# Shaping a nanobody against a Streptomyces DJ-1/PfpI family protein

The target, a DJ-1/PfpI family protein from Streptomyces, or possibly one domain of it: MAQRTVLLILFDGVQSLDVTGPLEVFAGAELQAPGSYGIRTASLDGAPVRTSSGLTLAPDTSLAAAPAPHTLLVPRRPGAPGARPPP

The starting nanobody: EVQLVESGGGLVQAGGFLRLSCELRGSTFSTYIMAWFRQAPGKEREFVAGMSGSTTYAEFVKGRFTISRDNAKSTVYLQMSSLKPEDTAIYFCARILYDDDSVDYNGELYWGRGTQVTVSS

A model of the two together, with the target as the first chain:
């Protein structure tokens, strides 16, 4: 019954699809099986970040305050070839 | 084995300066996100400075510290100046490694063992 935890890292210049894609995948999984996943976001200092497309995203926590997750997700860095959602 | 090795700490008088180093060993994976944190006795670990596409500094830094990197040496630095007794802490580096060529977003967070900085009055 233990929830599996996912931590998604946010940073200035992140592509918003690299954030929203994984969030939608885990939201869909949670809808099918409530209590199965906990996804949270973190920035290095806990402050909001600005996406490459101009959105401001407020993280749930800072990196230092985040409990160790089962899975750590890292969006592609700015300027990398096309971002893709996780499989 | 992947390791982060901090160095450059020590005892310094107030107003002095130090340069901390954090070298990544044992990996060919990319490290894009890196940061310095510190922990004083009896306090929680707190953010100092980070690189994640841009540089970010904690408010208490007030222009006194500069984060930088040398990719050829797989090393990140924290240049500290105008040091104050309240900067006394163990300084940790953190780096997130991932495979740039992978189609998944999985990364791994690594922390160094820390380097002591002591600033005397």
């Amino acid at each position: 019954m233990a929830q599996r935890t996912v931590l998604l890292i946010l940073f200035d210049g992140v592509q918003s699809l690299d954030v929203t894609g994984p969030l939608e995948v885990f939201a869909g999984a949670e809808l099918q099986a409530p209590g199965s996943y906990g996804i949270r976001t973190a920035s290095l200092d806990g402050a909001p970040v600005r996406t490459s497309s101009g959105l401001t995203l407020a993280p749930d926590t800072s990196l230092a305050a985040a409990p160790a997750p089962h899975t750590l997700l890292v969006p592609r860095r700015p300027g990398a070839p096309g971002a893709r959602p996780p499989p | 084995e992947v390791q982060l090795v901090e160095s450059g700490g020590g005892l310094v008088q107030a107003g002095g300066f130090l340069r901390l180093s954090c070298e990544l060993r044992g990996s060919t994976f990319s490290t894009y996100i890196m940061a310095w944190f510190r922990q004083a006795p009896g306090k929680e670990r707190e953010f100092v400075a980070g690189m994640s596409g841009s540089t970010t500094y904690a408010e208490f830094v007030k222009g006194r510290f500069t984060i930088s990197r040398d990719n050829a040496k797989s090393t990140v630095y924290l240049q500290m100046s105008s040091l104050k007794p309240e900067d006394t802490a163990i300084y940790f580096c953190a780096r997130i490694l991932y495979d740039d060529d992978s189609v998944d977003y999985n990364g791994e967070l690594y922390w160094g063992r820390g380097t002591q900085v002591t600033v005397s009055s």

The site combined a hydrophobic surface (target Ile9, Phe11, Leu44, Leu63, Leu72 and Val74) with charged loop residues, including target Asp45, Arg76 and Arg77. The binder's CDR1 and CDR2 loops met at target Phe11, its framework covered Leu44 and Leu63, and CDR3 formed backbone hydrogen bonds with Leu72 and Val74. Numbering runs sequentially along each chain and follows no antibody scheme.

All structures and binding effects described here were computed, and none was measured. Each step altered the current lead, the best binder up to that point, and was compared with it.

## CDR2 and the CDR3 backbone pairing

Step 1 changed Ser52 to Ala in CDR2, where the serine lay against target Phe11. Predicted binding improved, and the variant became the current lead. Alanine kept the same contact, so removing a polar hydroxyl probably made a better match for the nonpolar ring.

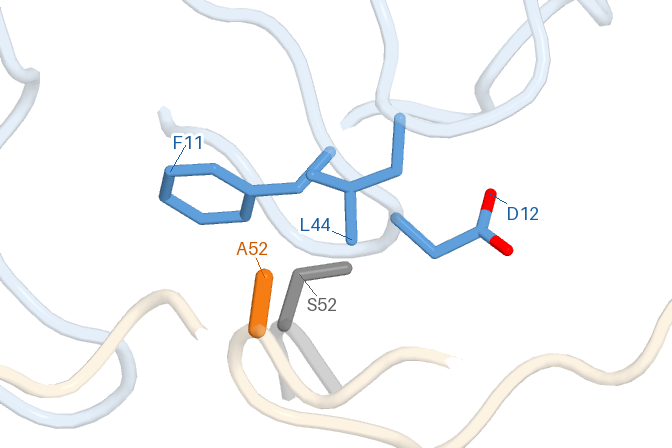
Ser52 to Ala near target Phe11, Asp12 and Leu44, with the old side chain gray, the new one orange and target residues blue. Here and below, any dashes link polar atoms that lie close in one sampled model; only those that persist from model to model count as bonds in the text.

Step 2 changed Tyr105 to Pro in CDR3. The tyrosine touched target Arg84, and its backbone hydrogen-bonded to that of Val74. Predicted binding was essentially unchanged, and tyrosine was retained. Proline lost the Arg84 contact but preserved the backbone bond, suggesting that the ring itself contributed little.

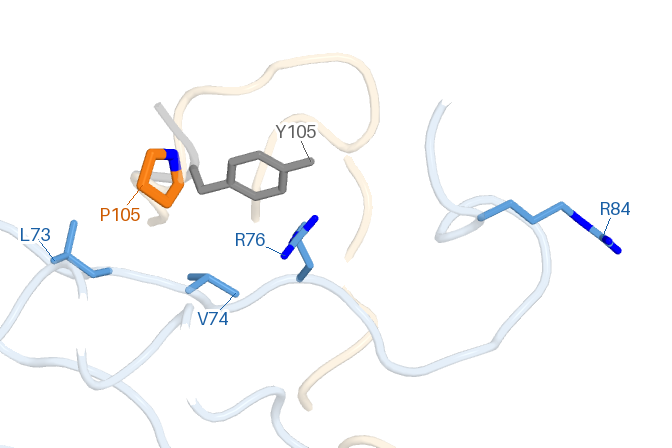
Tyr105 to Pro beside target Leu73, Val74, Arg76 and Arg84.

Step 3 combined Gly50 to Leu in CDR2 with Asp100 to Gln in CDR3. The glycine grazed target Leu44, and the aspartate formed a salt bridge with Arg77. The pair greatly reduced predicted binding and was dropped. The variant could not be placed reliably on the target. Crowding by leucine and loss of the charge pair were both possible causes.

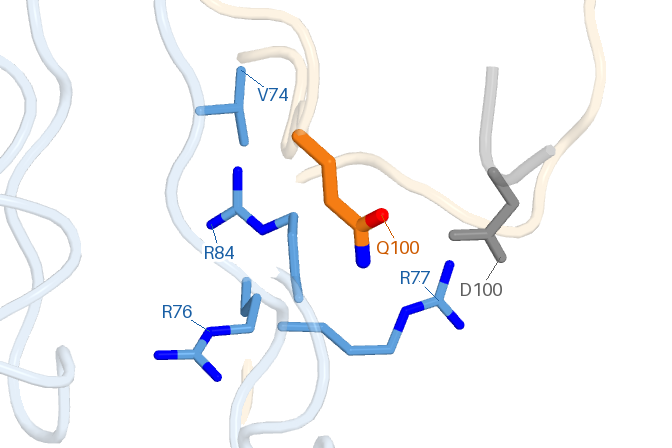
Asp100 to Gln, laid onto the earlier design's pose, near target Val74, Arg76, Arg77 and Arg84.

Step 4 made two CDR3 substitutions, Tyr105 to Arg and Leu109 to Tyr. Tyr105 engaged target Val74 and Arg84, while Leu109 rested on Leu63. Predicted binding was sharply reduced, so the current lead stood. The binder shifted, neither new residue held a stable contact, and binder Tyr32 lost its hold on target Phe11, Val74 and Pro75. Either substitution might have unseated CDR3.

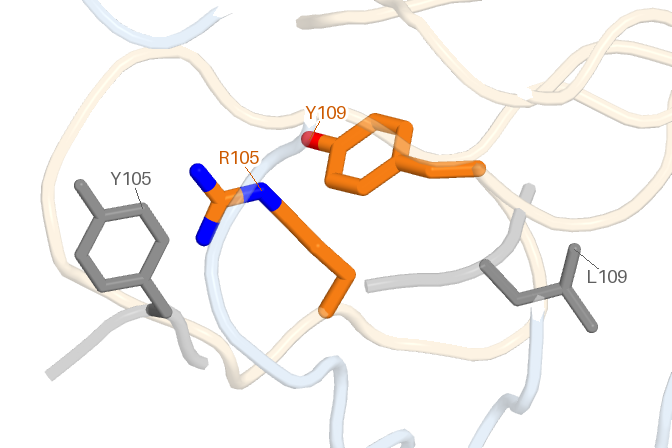
Tyr105 to Arg and Leu109 to Tyr, with the old binder laid onto the new pose and no target residue near enough to draw.

## CDR1, CDR3 and the target's Arg77 loop

Step 5 changed Tyr32 to Arg in CDR1. The tyrosine sat among target Phe11, Val74, Arg77 and Pro78 and hydrogen-bonded to the Pro75 backbone. This reduced predicted binding and was not kept. Arginine retained only the Val74 and Pro75 interactions, while binder Ile33 lost target Phe11 and binder Asp100 lost its salt bridge. A flexible cation was probably a poor replacement for a ring between Phe11 and the positively charged Arg77.

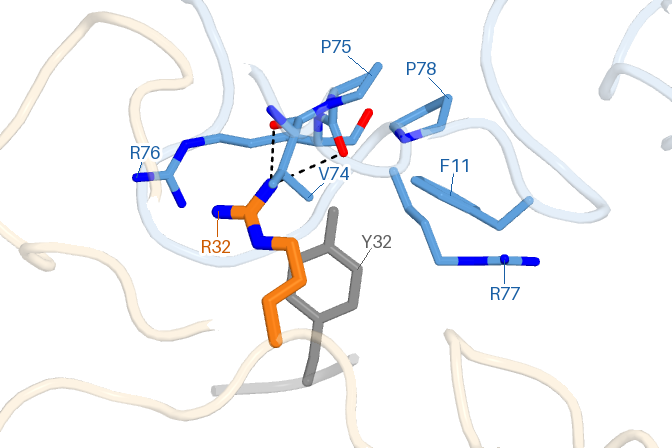
Tyr32 to Arg among target Phe11 and the loop from Val74 to Pro78.

Step 6 paired Ser30 to Gln in CDR1 with Gly107 to Arg in CDR3. Ser30 hydrogen-bonded to target Arg77, and Gly107 paired with the Leu72 backbone. Predicted binding was reduced, and both were discarded. Gln30 found no lasting partner, and Arg107 touched target Val74 but lacked the backbone bond. Binder Tyr32 also left target Phe11 and Pro78, and the Asp100 salt bridge disappeared. Disrupted backbone pairing was a plausible cause, although neither substitution was tested alone.

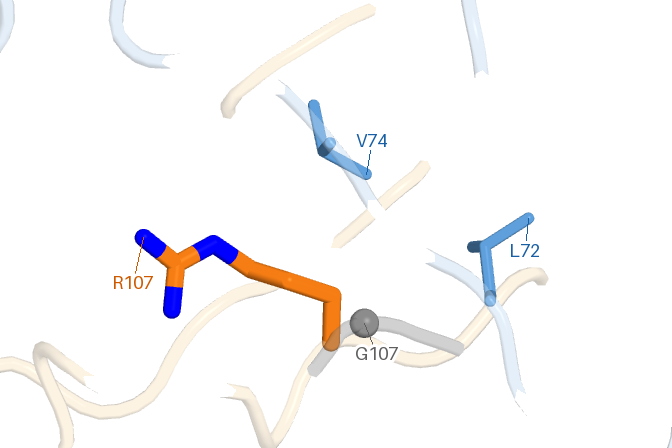
Gly107 to Arg beside target Leu72 and Val74.

Step 7 introduced Ile33 to Leu in CDR1 and Tyr98 to Asp in CDR3. Ile33 contacted target Ile9 and Phe11, while Tyr98 lay on Val74 and hydrogen-bonded to Arg77. With predicted binding greatly reduced, the variant was set aside. No dependable pose emerged, so contacts could not show whether the altered branching or the new charge was responsible.

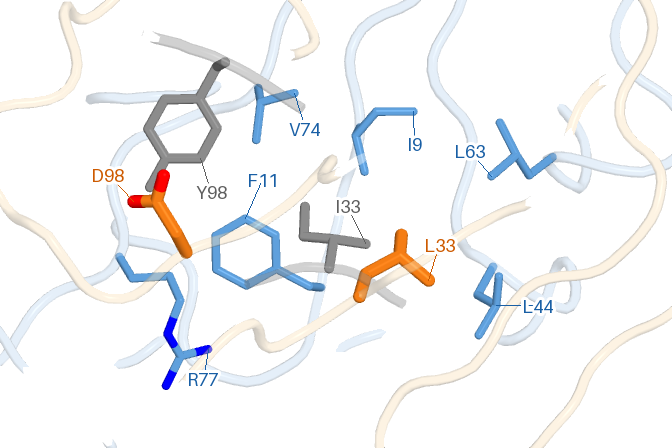
Ile33 to Leu and Tyr98 to Asp with target Ile9, Phe11, Val74 and Arg77.

Step 8 changed Ser30 to Asp, replacing the hydroxyl that bonded to target Arg77. Predicted binding stayed about the same, and serine remained. Aspartate formed a salt bridge with Arg77, but the cost of drawing charged groups out of water may have offset their attraction.

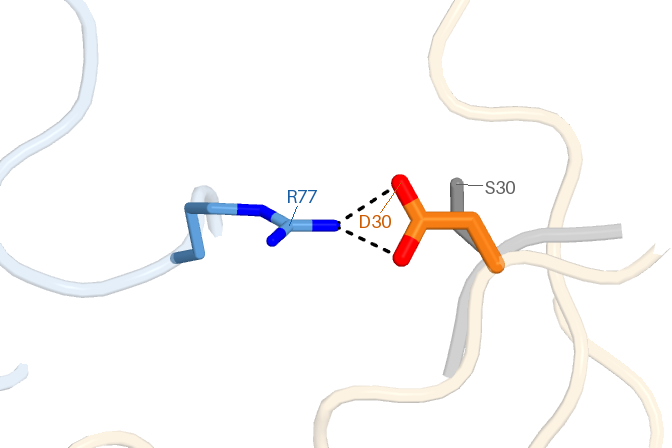
Ser30 to Asp beside target Arg77.

## Around target Leu44, Val74 and Phe11

Step 9 combined Gly50 to Met, at the fringe of target Leu44, with Tyr105 to Gln, at the contact with Val74 and Arg84. Predicted binding was greatly reduced, and neither was adopted. The binder had no reliable placement. Since position 105 had tolerated proline, and both variants that enlarged Gly50 fared badly, crowding at position 50 was a reasonable but unproven explanation.

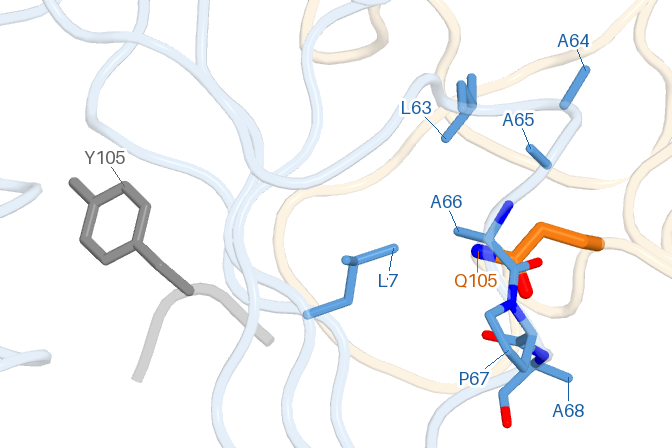
Tyr105 to Gln, laid onto the earlier design's pose, with target Leu7 and Leu63 through Ala68.

Step 10 joined Tyr98 to Asp with Tyr105 to Asn. Both tyrosines engaged target Val74, with Tyr98 also reaching Arg77 and Tyr105 reaching Arg84. A large reduction in predicted binding left the current lead in place. The binder adopted a different pose, in which Asn105 only brushed target Arg76 and Asp98 touched Phe11 close to the like charge of Asp18. The lost backbone pairing and the repulsion may both have contributed.

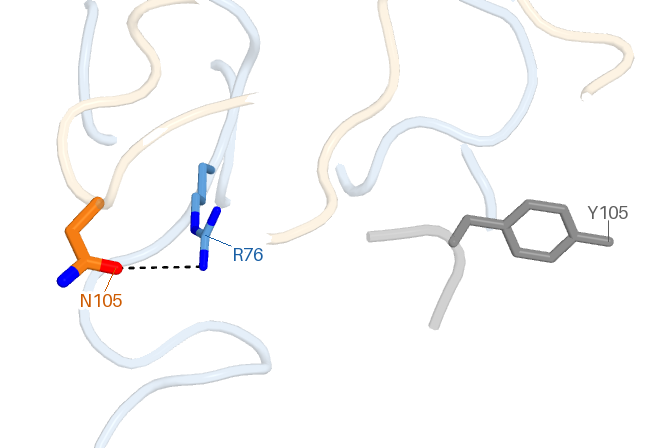
Tyr105 to Asn near target Arg76, with the old binder laid onto the new pose.

Step 11 changed Tyr32 to Trp and Met34 to Ser in CDR1. Tyr32 spanned target Phe11 and the Arg77 loop, whereas Met34 scarcely reached Leu44. Together they improved predicted binding, giving a new current lead. Tryptophan contacted target Phe11, Arg77 and Pro78 without the Val74 contact or the Pro75 hydrogen bond. Ser34 stayed marginal, and binder Tyr105 lost target Arg84. The broader ring may have fitted this surface better, but an effect of Ser34 could not be excluded.

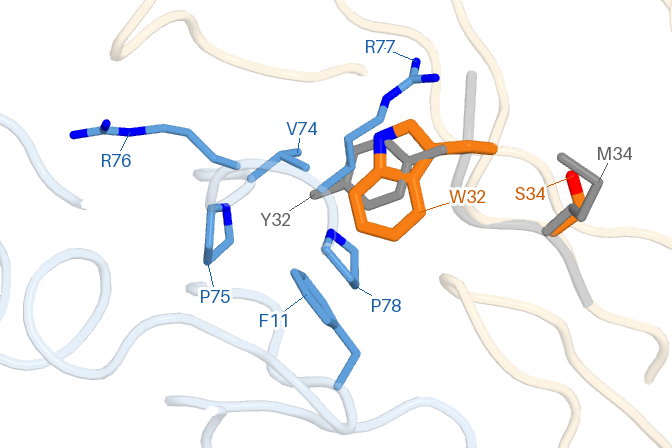
Tyr32 to Trp and Met34 to Ser with target Phe11 and Val74 through Pro78.

Step 12 paired Ala52 to Leu, against target Phe11, with Glu108 to Gln, at a CDR3 position just touching Leu72. Predicted binding was reduced, and the pair was dropped. Leu52 reached both Phe11 and Leu44, while Gln108 remained peripheral. However, binder Ile33 lost target Phe11 and binder Ser30 lost its bond to Arg77, suggesting that leucine gained its contact by displacing CDR1.

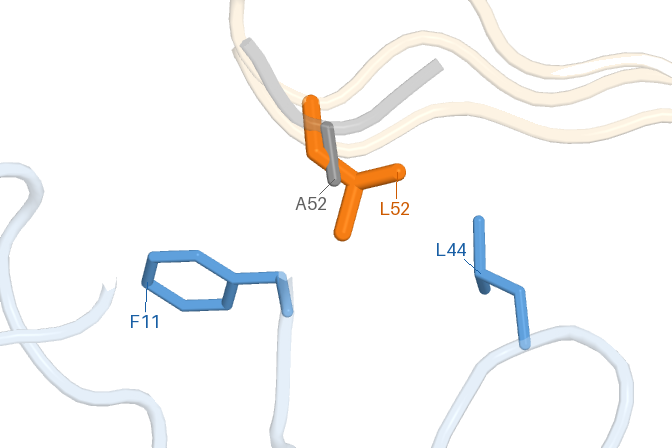
Ala52 to Leu beside target Phe11 and Leu44.

## The edges of the site and the base of CDR3

Step 13 changed Thr56 to Lys in CDR2 and Tyr98 to Ser in CDR3. Thr56 made only glancing contact with target Asp45, and Tyr98 engaged Val74 and Arg77. Predicted binding was improved, and both entered the current lead. Lys56 lay along Asp45 and formed a salt bridge with it. Ser98 had no persistent contact, and binder Ser30 lost its bond to target Arg77. The new charge pair was the likeliest benefit, though it was not isolated. Tyr98 was evidently dispensable here, hinting that the two Asp98 variants had suffered from their charge or their accompanying substitutions.

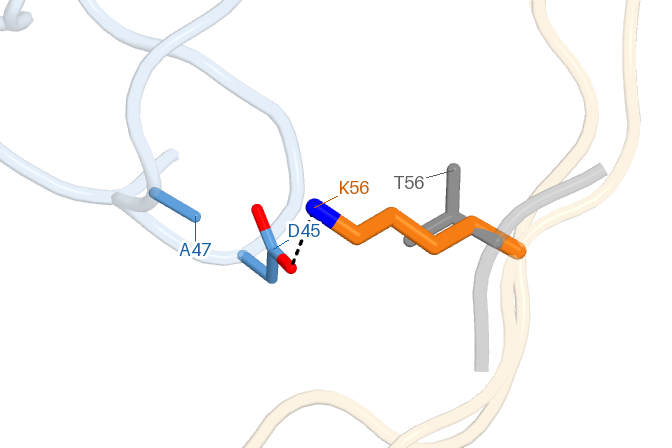
Thr56 to Lys near target Asp45 and Ala47.

Step 14 changed Val103 to Pro at a CDR3 position with no stable target contact. Predicted binding was effectively unchanged, so valine stayed. Proline likewise made no lasting contact. Binder Tyr105 gained a hydrogen bond to target Asp18 and packing against Val74, without evident benefit.

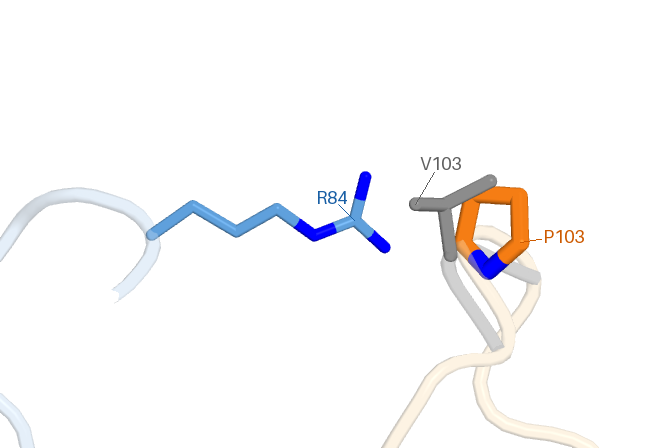
Val103 to Pro near target Arg84.

Step 15 combined Ser30 to Ala with Ala94 to Thr at the base of CDR3. The old residues only skimmed target Arg77 and Leu63, respectively. There was no appreciable change in predicted binding, and neither was kept. Both new residues stayed peripheral, which probably explained the tolerance. Elsewhere, binder Tyr105 gained target Phe26 while binder Trp111 lost Leu63.

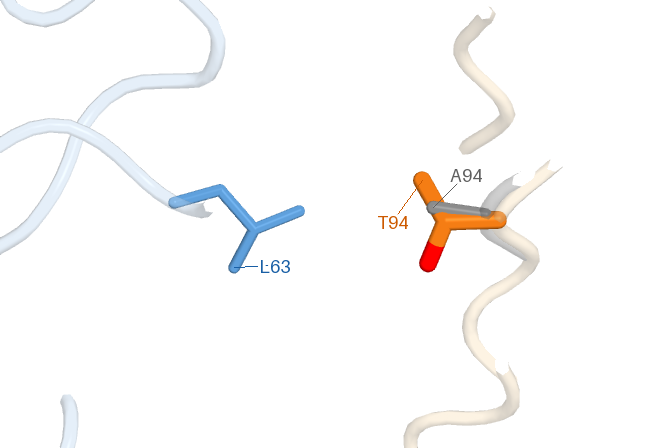
Ala94 to Thr beside target Leu63.

Step 16 changed Ile96 to Val in CDR3, shortening a side chain that rested on the target strand residues Ile9 and Leu72. Predicted binding held about level, and isoleucine was retained. Valine lost Leu72 but still reached Ile9, which apparently sufficed.

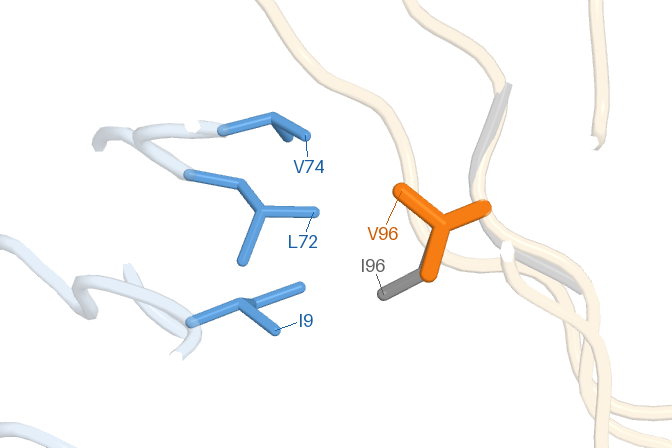
Ile96 to Val with target Ile9, Leu72 and Val74.

Step 17 changed Ile96 to Gly, removing the side chain that met target Ile9 and Leu72. This substitution reduced predicted binding and was not adopted. Glycine held no contact, and binder Ile33 lost target Phe11 amid other rearrangements. Taken with the valine result, this suggested that the position needed some hydrophobic bulk.

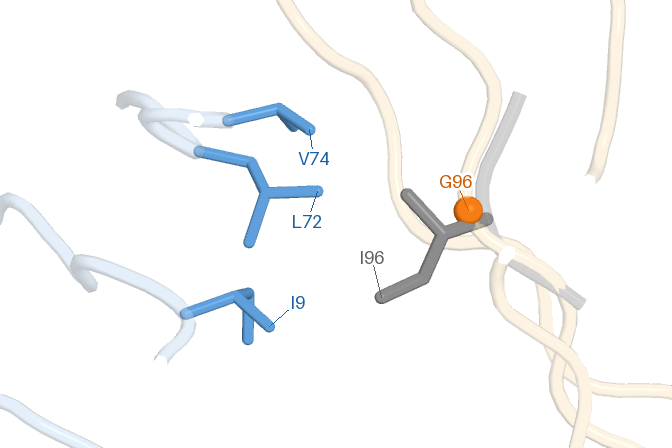
Ile96 to Gly with target Ile9, Leu72 and Val74.

## The interface as a whole

The best design came from step 13 and carried Tyr32 to Trp, Met34 to Ser, Ser52 to Ala, Thr56 to Lys and Tyr98 to Ser. Its predicted binding was greatly improved over the start, and its interface was modelled with confidence.

Its sequence: EVQLVESGGGLVQAGGFLRLSCELRGSTFSTWISAWFRQAPGKEREFVAGMAGSTKYAEFVKGRFTISRDNAKSTVYLQMSSLKPEDTAIYFCARILSDDDSVDYNGELYWGRGTQVTVSS

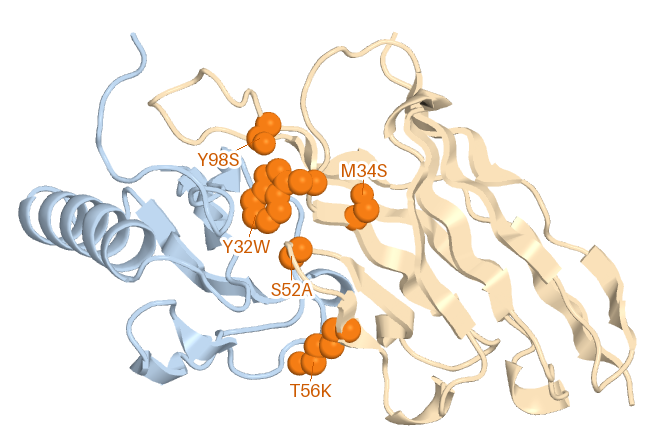
The final complex, with the target pale blue, the binder pale orange and side chains that differ from the start as orange spheres.

The predictions favored a nonpolar cluster around target Phe11, with an aromatic residue at binder position 32, isoleucine at 33 and a small side chain at 52. Of the retained substitutions, only Ala52 was tested alone. They also favored a branched hydrophobic residue at 96 against target Ile9 and, alongside Ser98, a lysine at 56 facing target Asp45. The best design kept the backbone bonds from binder positions 105 and 107 to target Val74 and Leu72. Binder Ala35 and Phe47 covered target Leu44, and binder Phe37, Leu109 and Trp111 covered target Leu63.

The predictions disfavored arginine at 32 and glycine at 96. Paired substitutions gave less certain warnings against bulk at 50, 52 and 107, aspartate at 98, leucine at 33, tyrosine at 109, and arginine, glutamine or asparagine at 105. Changes at the peripheral positions 30, 94 and 103 offered no predicted gain, even when one added a salt bridge.